Mutations in a minibinder designed against a vitelline membrane outer layer protein 1 homolog

Target, from Meganyctiphanes norvegica: MRVITKLLFSLLCIGVSPSVPAKVSDGTEEPREAYITLTLDWASHFGTWGELAFCPEGSFAHAFRLKVESESAHDDTALNAIELSCAHRRQLGTKDIQERDSTITSSQGHWGDWKALKTCSDGFLTGLRMKSEEPQGHLHDDTAANDLEMQCAWGSEIHNGEGDHWGRWSSWSYCPQGWAICGLQTRVEGTSANDDTALNDVKMFCCYLPQGQ

Starting binder: NKQEEIDKLERKYYKEGQKLVRKLFKEDKKKNGDGKEPKLSKESMKEVEEFEKEYRKELEKLKQ

This is the structural model for those sequences.
């Protein structure tokens, strides 16, 4: 009789369902309103914008890599995802930052392989341009982004994501001096049921990073 | 030592800088209307530039 009461007290009482406060994000809603948006002057209009993804407070993107679906000869290969690696300024130049849990993506497909990580040798990511196939008037093949290049440290360091060689580059889009990339949002076409996704457009977000320079 | 003072200054200006830009975006949002992505006015960007100047000035004092 009394033993049953203690079994009920073994704390299997659903009090371990703290999933209630799963406000998913880190709860830092304020950074979502204090950012500059970088847009591409030319990209495909197809697909749906995913959720915004931000680096944790106090961190900024210093590396990126692309998930690229290897060709099928039938398909235009496409970016399926962009990953940003985030770090605090004081962590730069220390141990392998890639082992930190500060990576972000927006929407991504299931297919493809991650290309090599491209890391700023100094500072943070500060600009981007994207290569896409031009819309053809009579060809309504979904054109997708094929490659991404990013600038580091408001300077001339540029990294290519090792995507596909087809298409044309957009103009560069840059954060202002003293602002660094801290987030992204991707526009992806396709259905999650098929996992036939194609990344068609991207916005990147710049957060304020005082330089004193 | 000097490096400790520089680090302290960086943390101070980072924190104050974030407060400044959050305030400016909030104020400029009222002017820009709903549904638009966040955007700083030219006037607000000038305030950020002046804040950078103040930070630079304080940092140079420490390095001397």
């Amino acid at each position: 009789m009394r033993v049953i009461t203690k079994l009920l007290f073994s704390l299997l009482c659903i009090g371990v369902s703290p999933s209630v406060p799963a406000k998913v994000s880190d709860g830092t809603e304020e950074p979502r309103e204090a950012y500059i948006t970088l847009t591409l002057d030319w990209a495909s209009h197809f697909g749906t914008w995913g959720e915004l993804a931000f680096c944790p407070e106090g961190s900024f993107a210093h590396a990126f890599r692309l998930k690229v679906e290897s060709e099928s000869a039938h398909d235009d290969t496409a970016l399926n995802a962009i990953e940003l690696s985030c770090a605090h300024r004081r962590q730069l130049g220390t141990k392998d930052i890639q082992e930190r849990d500060s990576t972000i993506t927006s929407s991504q497909g299931h297919w493809g392989d991650w290309k090599a990580l491209k890391t700023c040798s100094d500072g943070f990511l500060t600009g981007l341009r994207m290569k896409s196939e031009e819309p053809q008037g009579h060809l309504h093949d979904d054109t997708a982004a094929n490659d991404l290049e990013m600038q580091c440290a408001w300077g001339s360091e540029i990294h290519n994501g090792e995507g596909d060689h087809w298409g044309r580059w957009s103009s560069w889009s840059y954060c202002p001096q003293g602002w660094a990339i801290c987030g992204l949002q991707t526009r992806v076409e396709g259905t999650s049921a098929n996992d036939d996704t194609a990344l068609n457009d991207v916005k990147m977000f710049c957060c304020y990073l005082p330089q004193g320079q | 030592n000097k490096q400790e003072e520089i680090d302290k200054l960086e943390r101070k200006y980072y924190k104050e800088g974030q407060k400044l830009v959050r305030k400016l975006f909030k104020e400029d949002k009222k002017k820009n209307g709903d549904g638009k992505e966040p955007k700083l006015s030219k006037e607000s960007m000038k305030e950020v530039e002046e804040f950078e100047k103040e930070y630079r000035k304080e940092l140079e004092k420490l390095k001397q």

The site comprises the target's Arg32–Thr39 stretch, Glu57, Gly58, Phe60, helical Arg89 and Arg90, Pro176, Trp179, Lys203 and the Tyr208–Gln213 tail. The binder meets it with two helices and their connecting loop. All structures and effects on binding are computed, not measured. Each trial is compared with the parent, the best design up to that point.

In trial 1, Y13D/M45Y/R56Q produces much looser predicted binding. In the parent's second helix, Met45 rests on target Pro176 and Arg56 on Gly212 and Gln213, while first-helix Tyr13 grazes Pro210. The variant cannot be placed reliably, and no single mutation can be blamed.

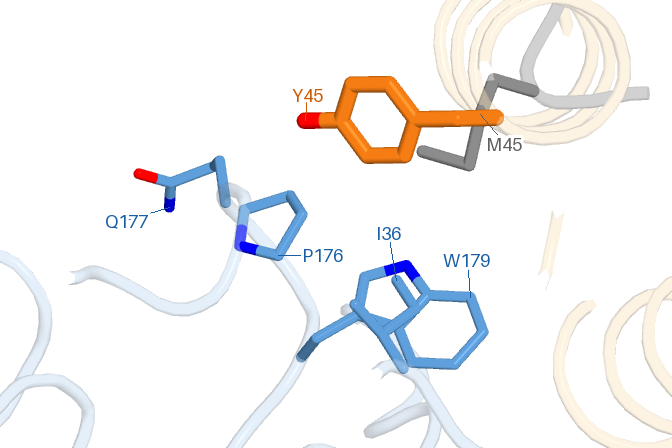
M45Y near target Ile36, Pro176 and Trp179, with the old side chain gray, the new one orange and target residues blue. Each close-up shows one of several predicted models, with close polar atoms joined by dashes; the description keeps to bonds found in a majority of the models.

In trial 2, the modelled interaction with K29Q/V48T/R56N suffers greatly. Binder Lys29, in the first helix, has no lasting contact, but second-helix Val48 packs against target Tyr208. A polar threonine may suit that ring poorly, although the docking is too uncertain to tell.

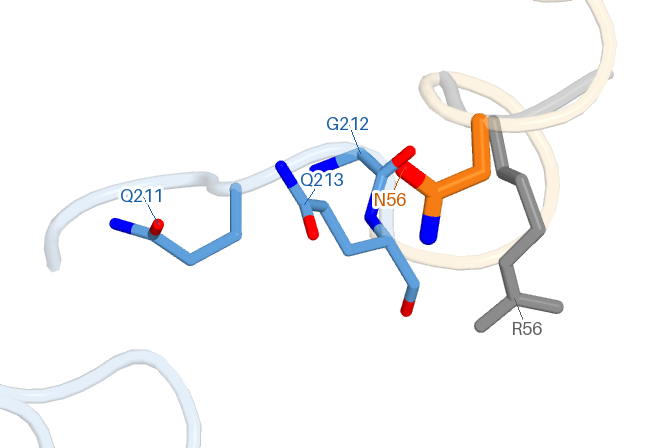
R56N overlaid on the parent's pose, near target Gln211, Gly212 and Gln213.

Trial 3 tests K39W; predicted binding is sharply diminished. Lys39, in the binder's loop, holds no steady contact with the target, so lost contacts cannot explain why the variant lacks a dependable pose.

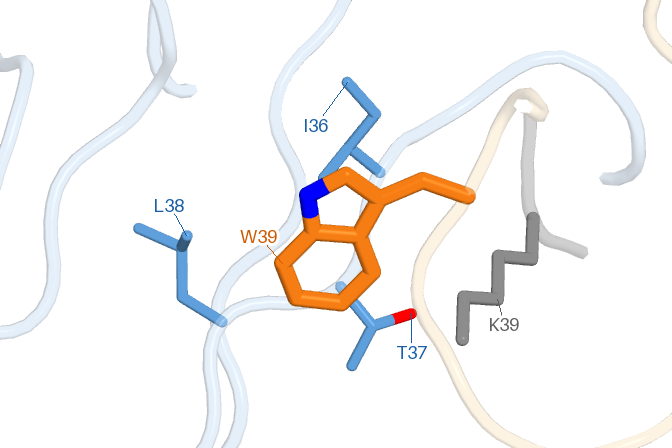
K39W overlaid on the parent's pose, near target Ile36, Thr37 and Leu38.

In trial 4, incorporating E52Y/Y55Q/L59H in the second helix is expected to reduce affinity severely. Binder Glu52 hydrogen-bonds to target Tyr208 and the backbone of Gln211 and Gly212, Tyr55 covers Pro210–Gly212, and Leu59 brushes Gly212. No credible complex emerges, perhaps because this grip on the tail is disrupted.

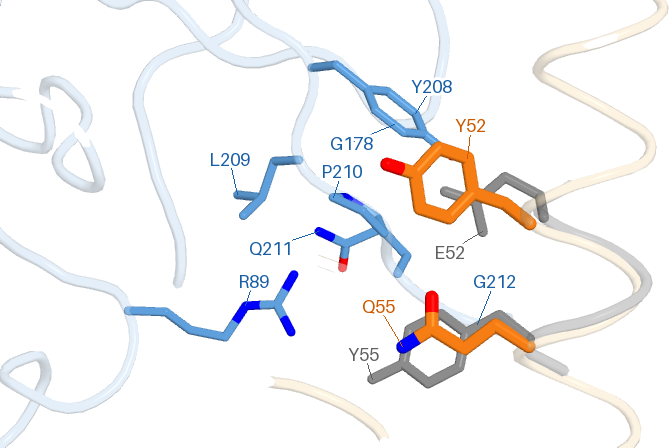
E52Y and Y55Q overlaid on the parent's pose, near target Tyr208–Gly212.

In trial 5, M45F produces tighter predicted binding. Binder Met45 packs only on target Pro176, whereas phenylalanine also reaches Ile36. The broad ring plausibly bridges these nonpolar residues better in this parent. M45F is carried forward.

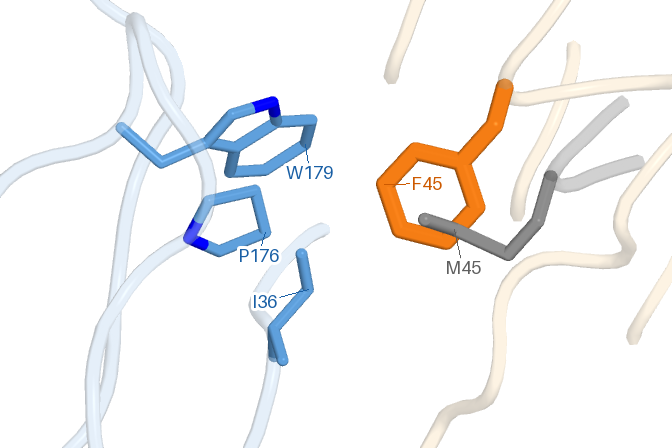
M45F with target Ile36, Pro176 and Trp179.

Trial 6 applies K39W to the new parent, and the modelled interaction suffers badly. Again the binder's lysine has no stable contact to lose, and again the variant's placement is unreliable, for reasons the contacts do not reveal.

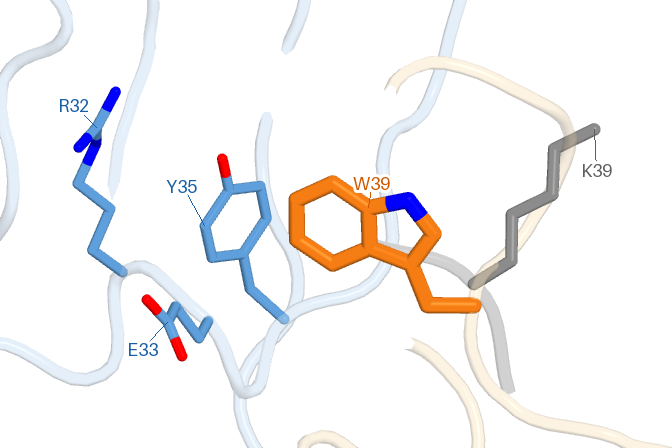
K39W overlaid on the parent's pose, near target Arg32, Glu33 and Tyr35.

Trial 7 tests R11D/P38N/K39W; predicted binding is enhanced. In the binder's first helix, Arg11 sits near the like charge of target Arg90, whereas Asp11 forms salt bridges with Arg89 and Arg90. In the binder's loop, Pro38 merely packs on target Glu33 and Tyr35; Asn38 retains Tyr35 and hydrogen-bonds to its backbone and, through its own main chain, to that of Thr37. Binder Trp39 now lies on target Ile36. Charge reversal and replacing proline, which lacks a backbone NH, are both plausible contributors, but neither is isolated. All three mutations are carried forward.

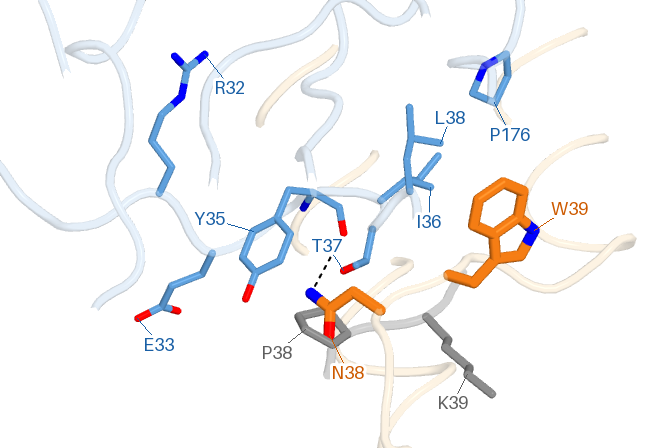
P38N and K39W with target Tyr35, Ile36 and Thr37.

In trial 8, incorporating V21K/N38H/E52I is expected to reduce affinity drastically. First-helix Val21 nestles against target Trp179 and Tyr208, where a lysine charge may be costly to bury. Isoleucine cannot make the side-chain hydrogen bonds of binder Glu52, and histidine may disturb the loop. Without a trustworthy pose, these remain conjectures.

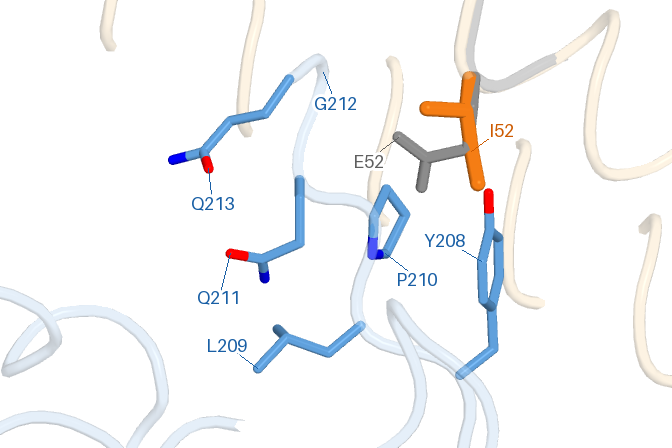
E52I overlaid on the parent's pose, near target Tyr208–Gln213.

In trial 9, R56K produces roughly equivalent predicted binding. The binder's lysine lies along target Gly212 and Gln213 just as arginine does, suggesting that the guanidinium group is unnecessary. The parent stands.

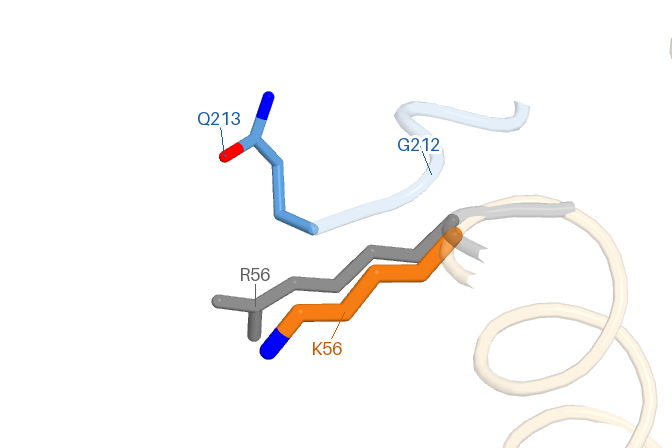
R56K with target Gly212 and Gln213.

In trial 10, the modelled interaction with Y14W is essentially unaffected. First-helix Tyr14 hydrogen-bonds to target Glu57 and the Gly58 backbone, and packs on Gly58, Phe60, Arg89, Leu209 and Pro210. Tryptophan loses the bonds but keeps the packing, while binder Asp7 and Glu10 engage target Arg90. Aromatic bulk may matter more than the hydroxyl. The mutation is not adopted.

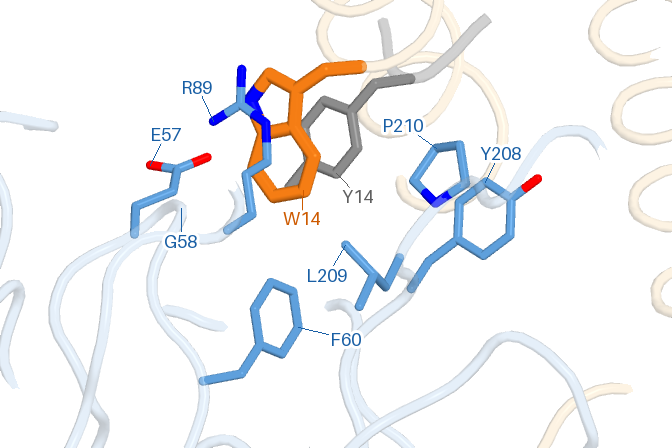
Y14W with target Glu57, Gly58, Phe60, Arg89 and Pro210.

Trial 11 tests W39R; predicted binding is broadly preserved. Arginine gives up the tryptophan's packing on target Ile36, and binder Glu10 gains a salt bridge with target Arg90. The loop tryptophan thus appears dispensable, though it stays in the parent.

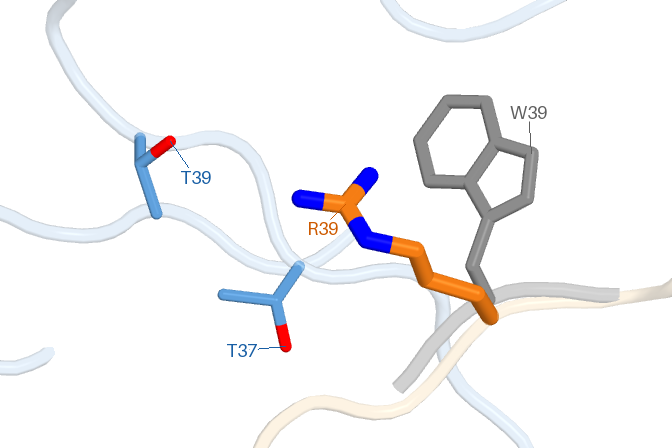
W39R near target Thr37 and Thr39, with the parent overlaid on the new pose.

In trial 12, incorporating D11T/Y14L/F51Y is expected to reduce affinity greatly. Binder Thr11 offers only a hydrogen bond to target Arg90 in place of the salt bridges, and Leu14 retains only Pro210 from the tyrosine's broad footprint. Second-helix Phe51 packs on target Tyr208 and Pro210, but tyrosine scarcely reaches Tyr208. The binder shifts and its loop loses backbone pairing with target Thr37, probably through these combined losses.

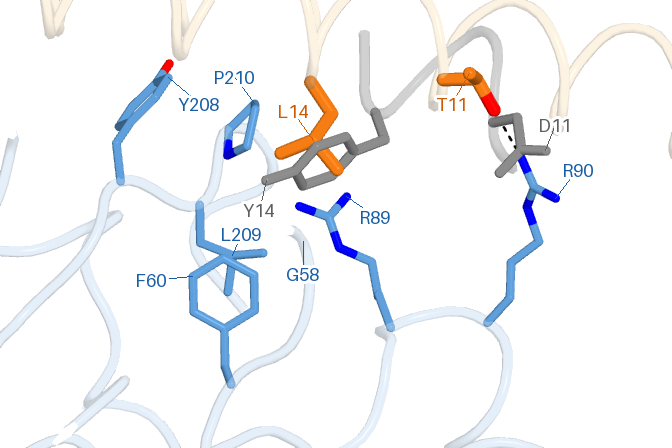
Y14L and D11T with target Phe60, Arg89, Arg90 and Pro210.

In trial 13, Y55F produces about equivalent predicted binding. The binder's ring still covers target Pro210, Gln211 and Gly212, so its hydroxyl seems to add little. The parent is retained.

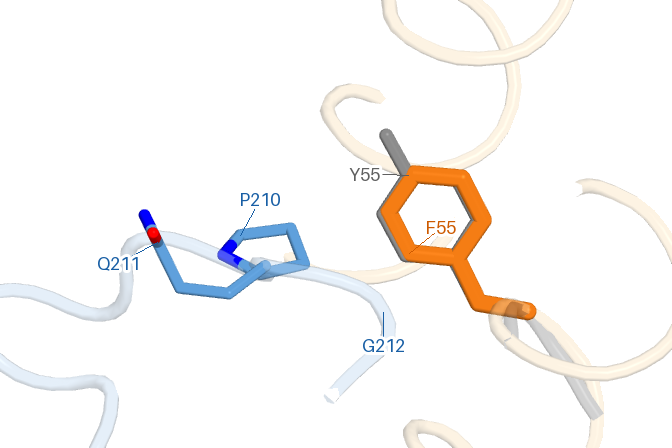
Y55F near target Pro210–Gly212, with the parent overlaid on the new pose.

In trial 14, the modelled interaction with N38Q/F45S/R56Q is largely unaffected. Binder Gln38 reproduces the asparagine's bonds to target Tyr35 and Thr37, and Gln56 still lies on Gly212 and Gln213. Binder Ser45 loses target Ile36 and Pro176, so the phenylalanine that helped earlier seems less necessary in this background. The parent is unchanged.

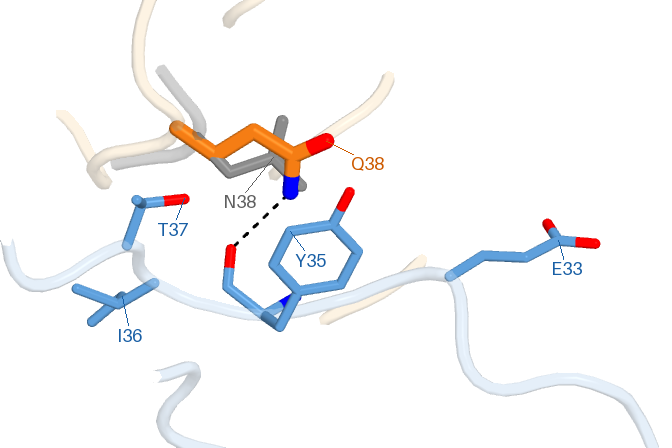
N38Q with target Tyr35, Ile36 and Thr37.

Trial 15 tests F45M/E52D/R56K; predicted binding is roughly preserved. Binder Met45 trades target Ile36 for Trp179 while keeping Pro176, and Lys56 maintains the arginine's packing. The shorter Asp52 loses the hydrogen bond to target Tyr208 but still bonds to the Gln211 and Gly212 backbone, which may suffice. Nothing is carried forward.

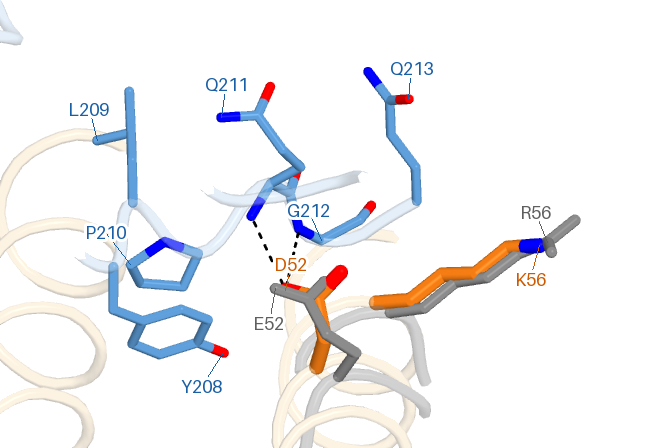
E52D and R56K with target Tyr208–Gln213.

In trial 16, incorporating D11P/F25L/N38F is expected to reduce affinity steeply. Binder Pro11 forfeits the salt bridges to target Arg89 and Arg90 and may distort its helix. First-helix Phe25 spans target Ala34, Tyr35, Ile36 and Trp179, but leucine reaches only Ala34. Binder Phe38 loses the backbone hydrogen bonds and only skims target Ile36. Any of these could contribute.

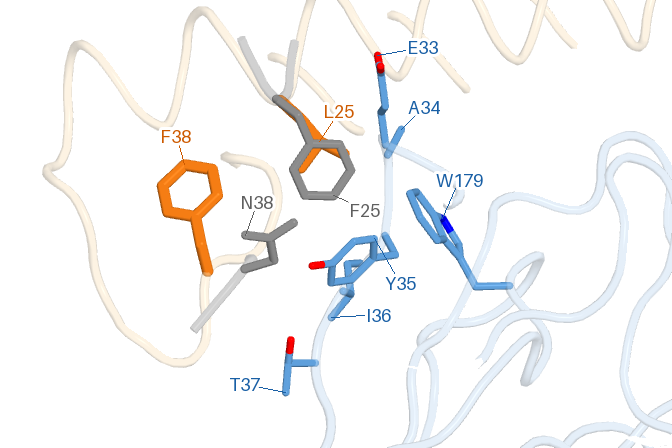
F25L and N38F with target Ala34–Thr37 and Trp179.

In trial 17, E37H/V48L/R56Q produces similar predicted binding. Replacing Glu37 in the binder's loop removes a salt bridge to target Lys203 and packing on Thr37 and Thr39. Possibly in compensation, binder Leu48 reaches target Trp179 as well as Tyr208, and binder Trp39 engages Thr37 and Pro176. Binder Gln56 keeps the arginine's contacts. The parent remains.

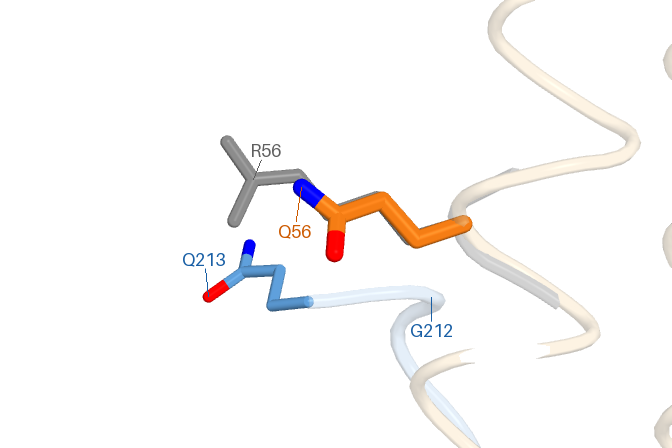
R56Q near target Gly212 and Gln213, with the parent overlaid on the new pose.

In trial 18, the modelled interaction with E37N is little affected. The binder's asparagine stays on target Thr37 and replaces the Lys203 salt bridge with a hydrogen bond, again suggesting that this charge is optional. The mutation is not kept.

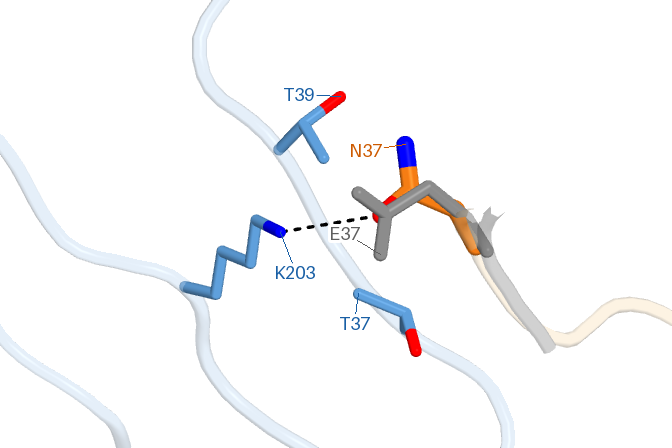
E37N with target Thr37, Thr39 and Lys203.

The best design comes from trial 7 and carries R11D/P38N/K39W/M45F. It has a confidently modelled interface and is predicted to bind far better than the starting binder.

Final binder: NKQEEIDKLEDKYYKEGQKLVRKLFKEDKKKNGDGKENWLSKESFKEVEEFEKEYRKELEKLKQ

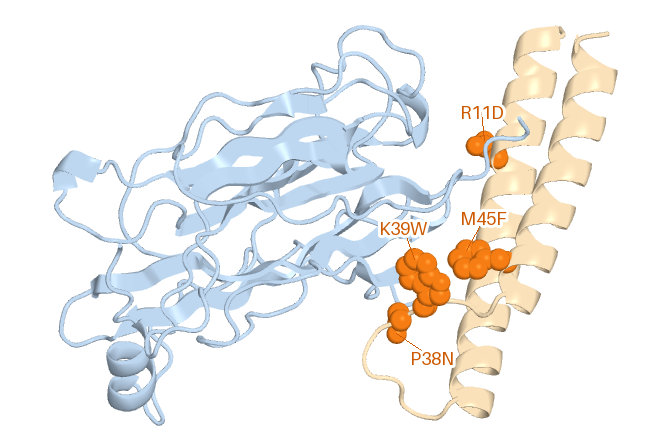
The final complex, with the target pale blue, the binder pale orange and side chains that differ from the start as orange spheres.

The predictions favor an acid at binder position 11 facing target Arg89 and Arg90, a large aromatic at 14 against Phe60 and Pro210, and Phe25 spanning Ala34–Ile36 and Trp179. They also favor asparagine or glutamine at binder position 38 along the target's Tyr35–Thr37 backbone, nonpolar side chains at 21, 48 and 51 around Tyr208, and an acid at 52 and an aromatic at 55 on the tail. Binder positions 37, 39, 45 and 56 tolerate variation in the final background, although Phe45 helps earlier.

The changes to avoid are removing the acids at binder positions 11 and 52, shrinking the rings at 14 and 25, placing a charge at 21 or a ring at 38, and adding Trp39 alone while Arg11 and Pro38 remain. Except for the last, these cautions are inferred from trials that combine several mutations.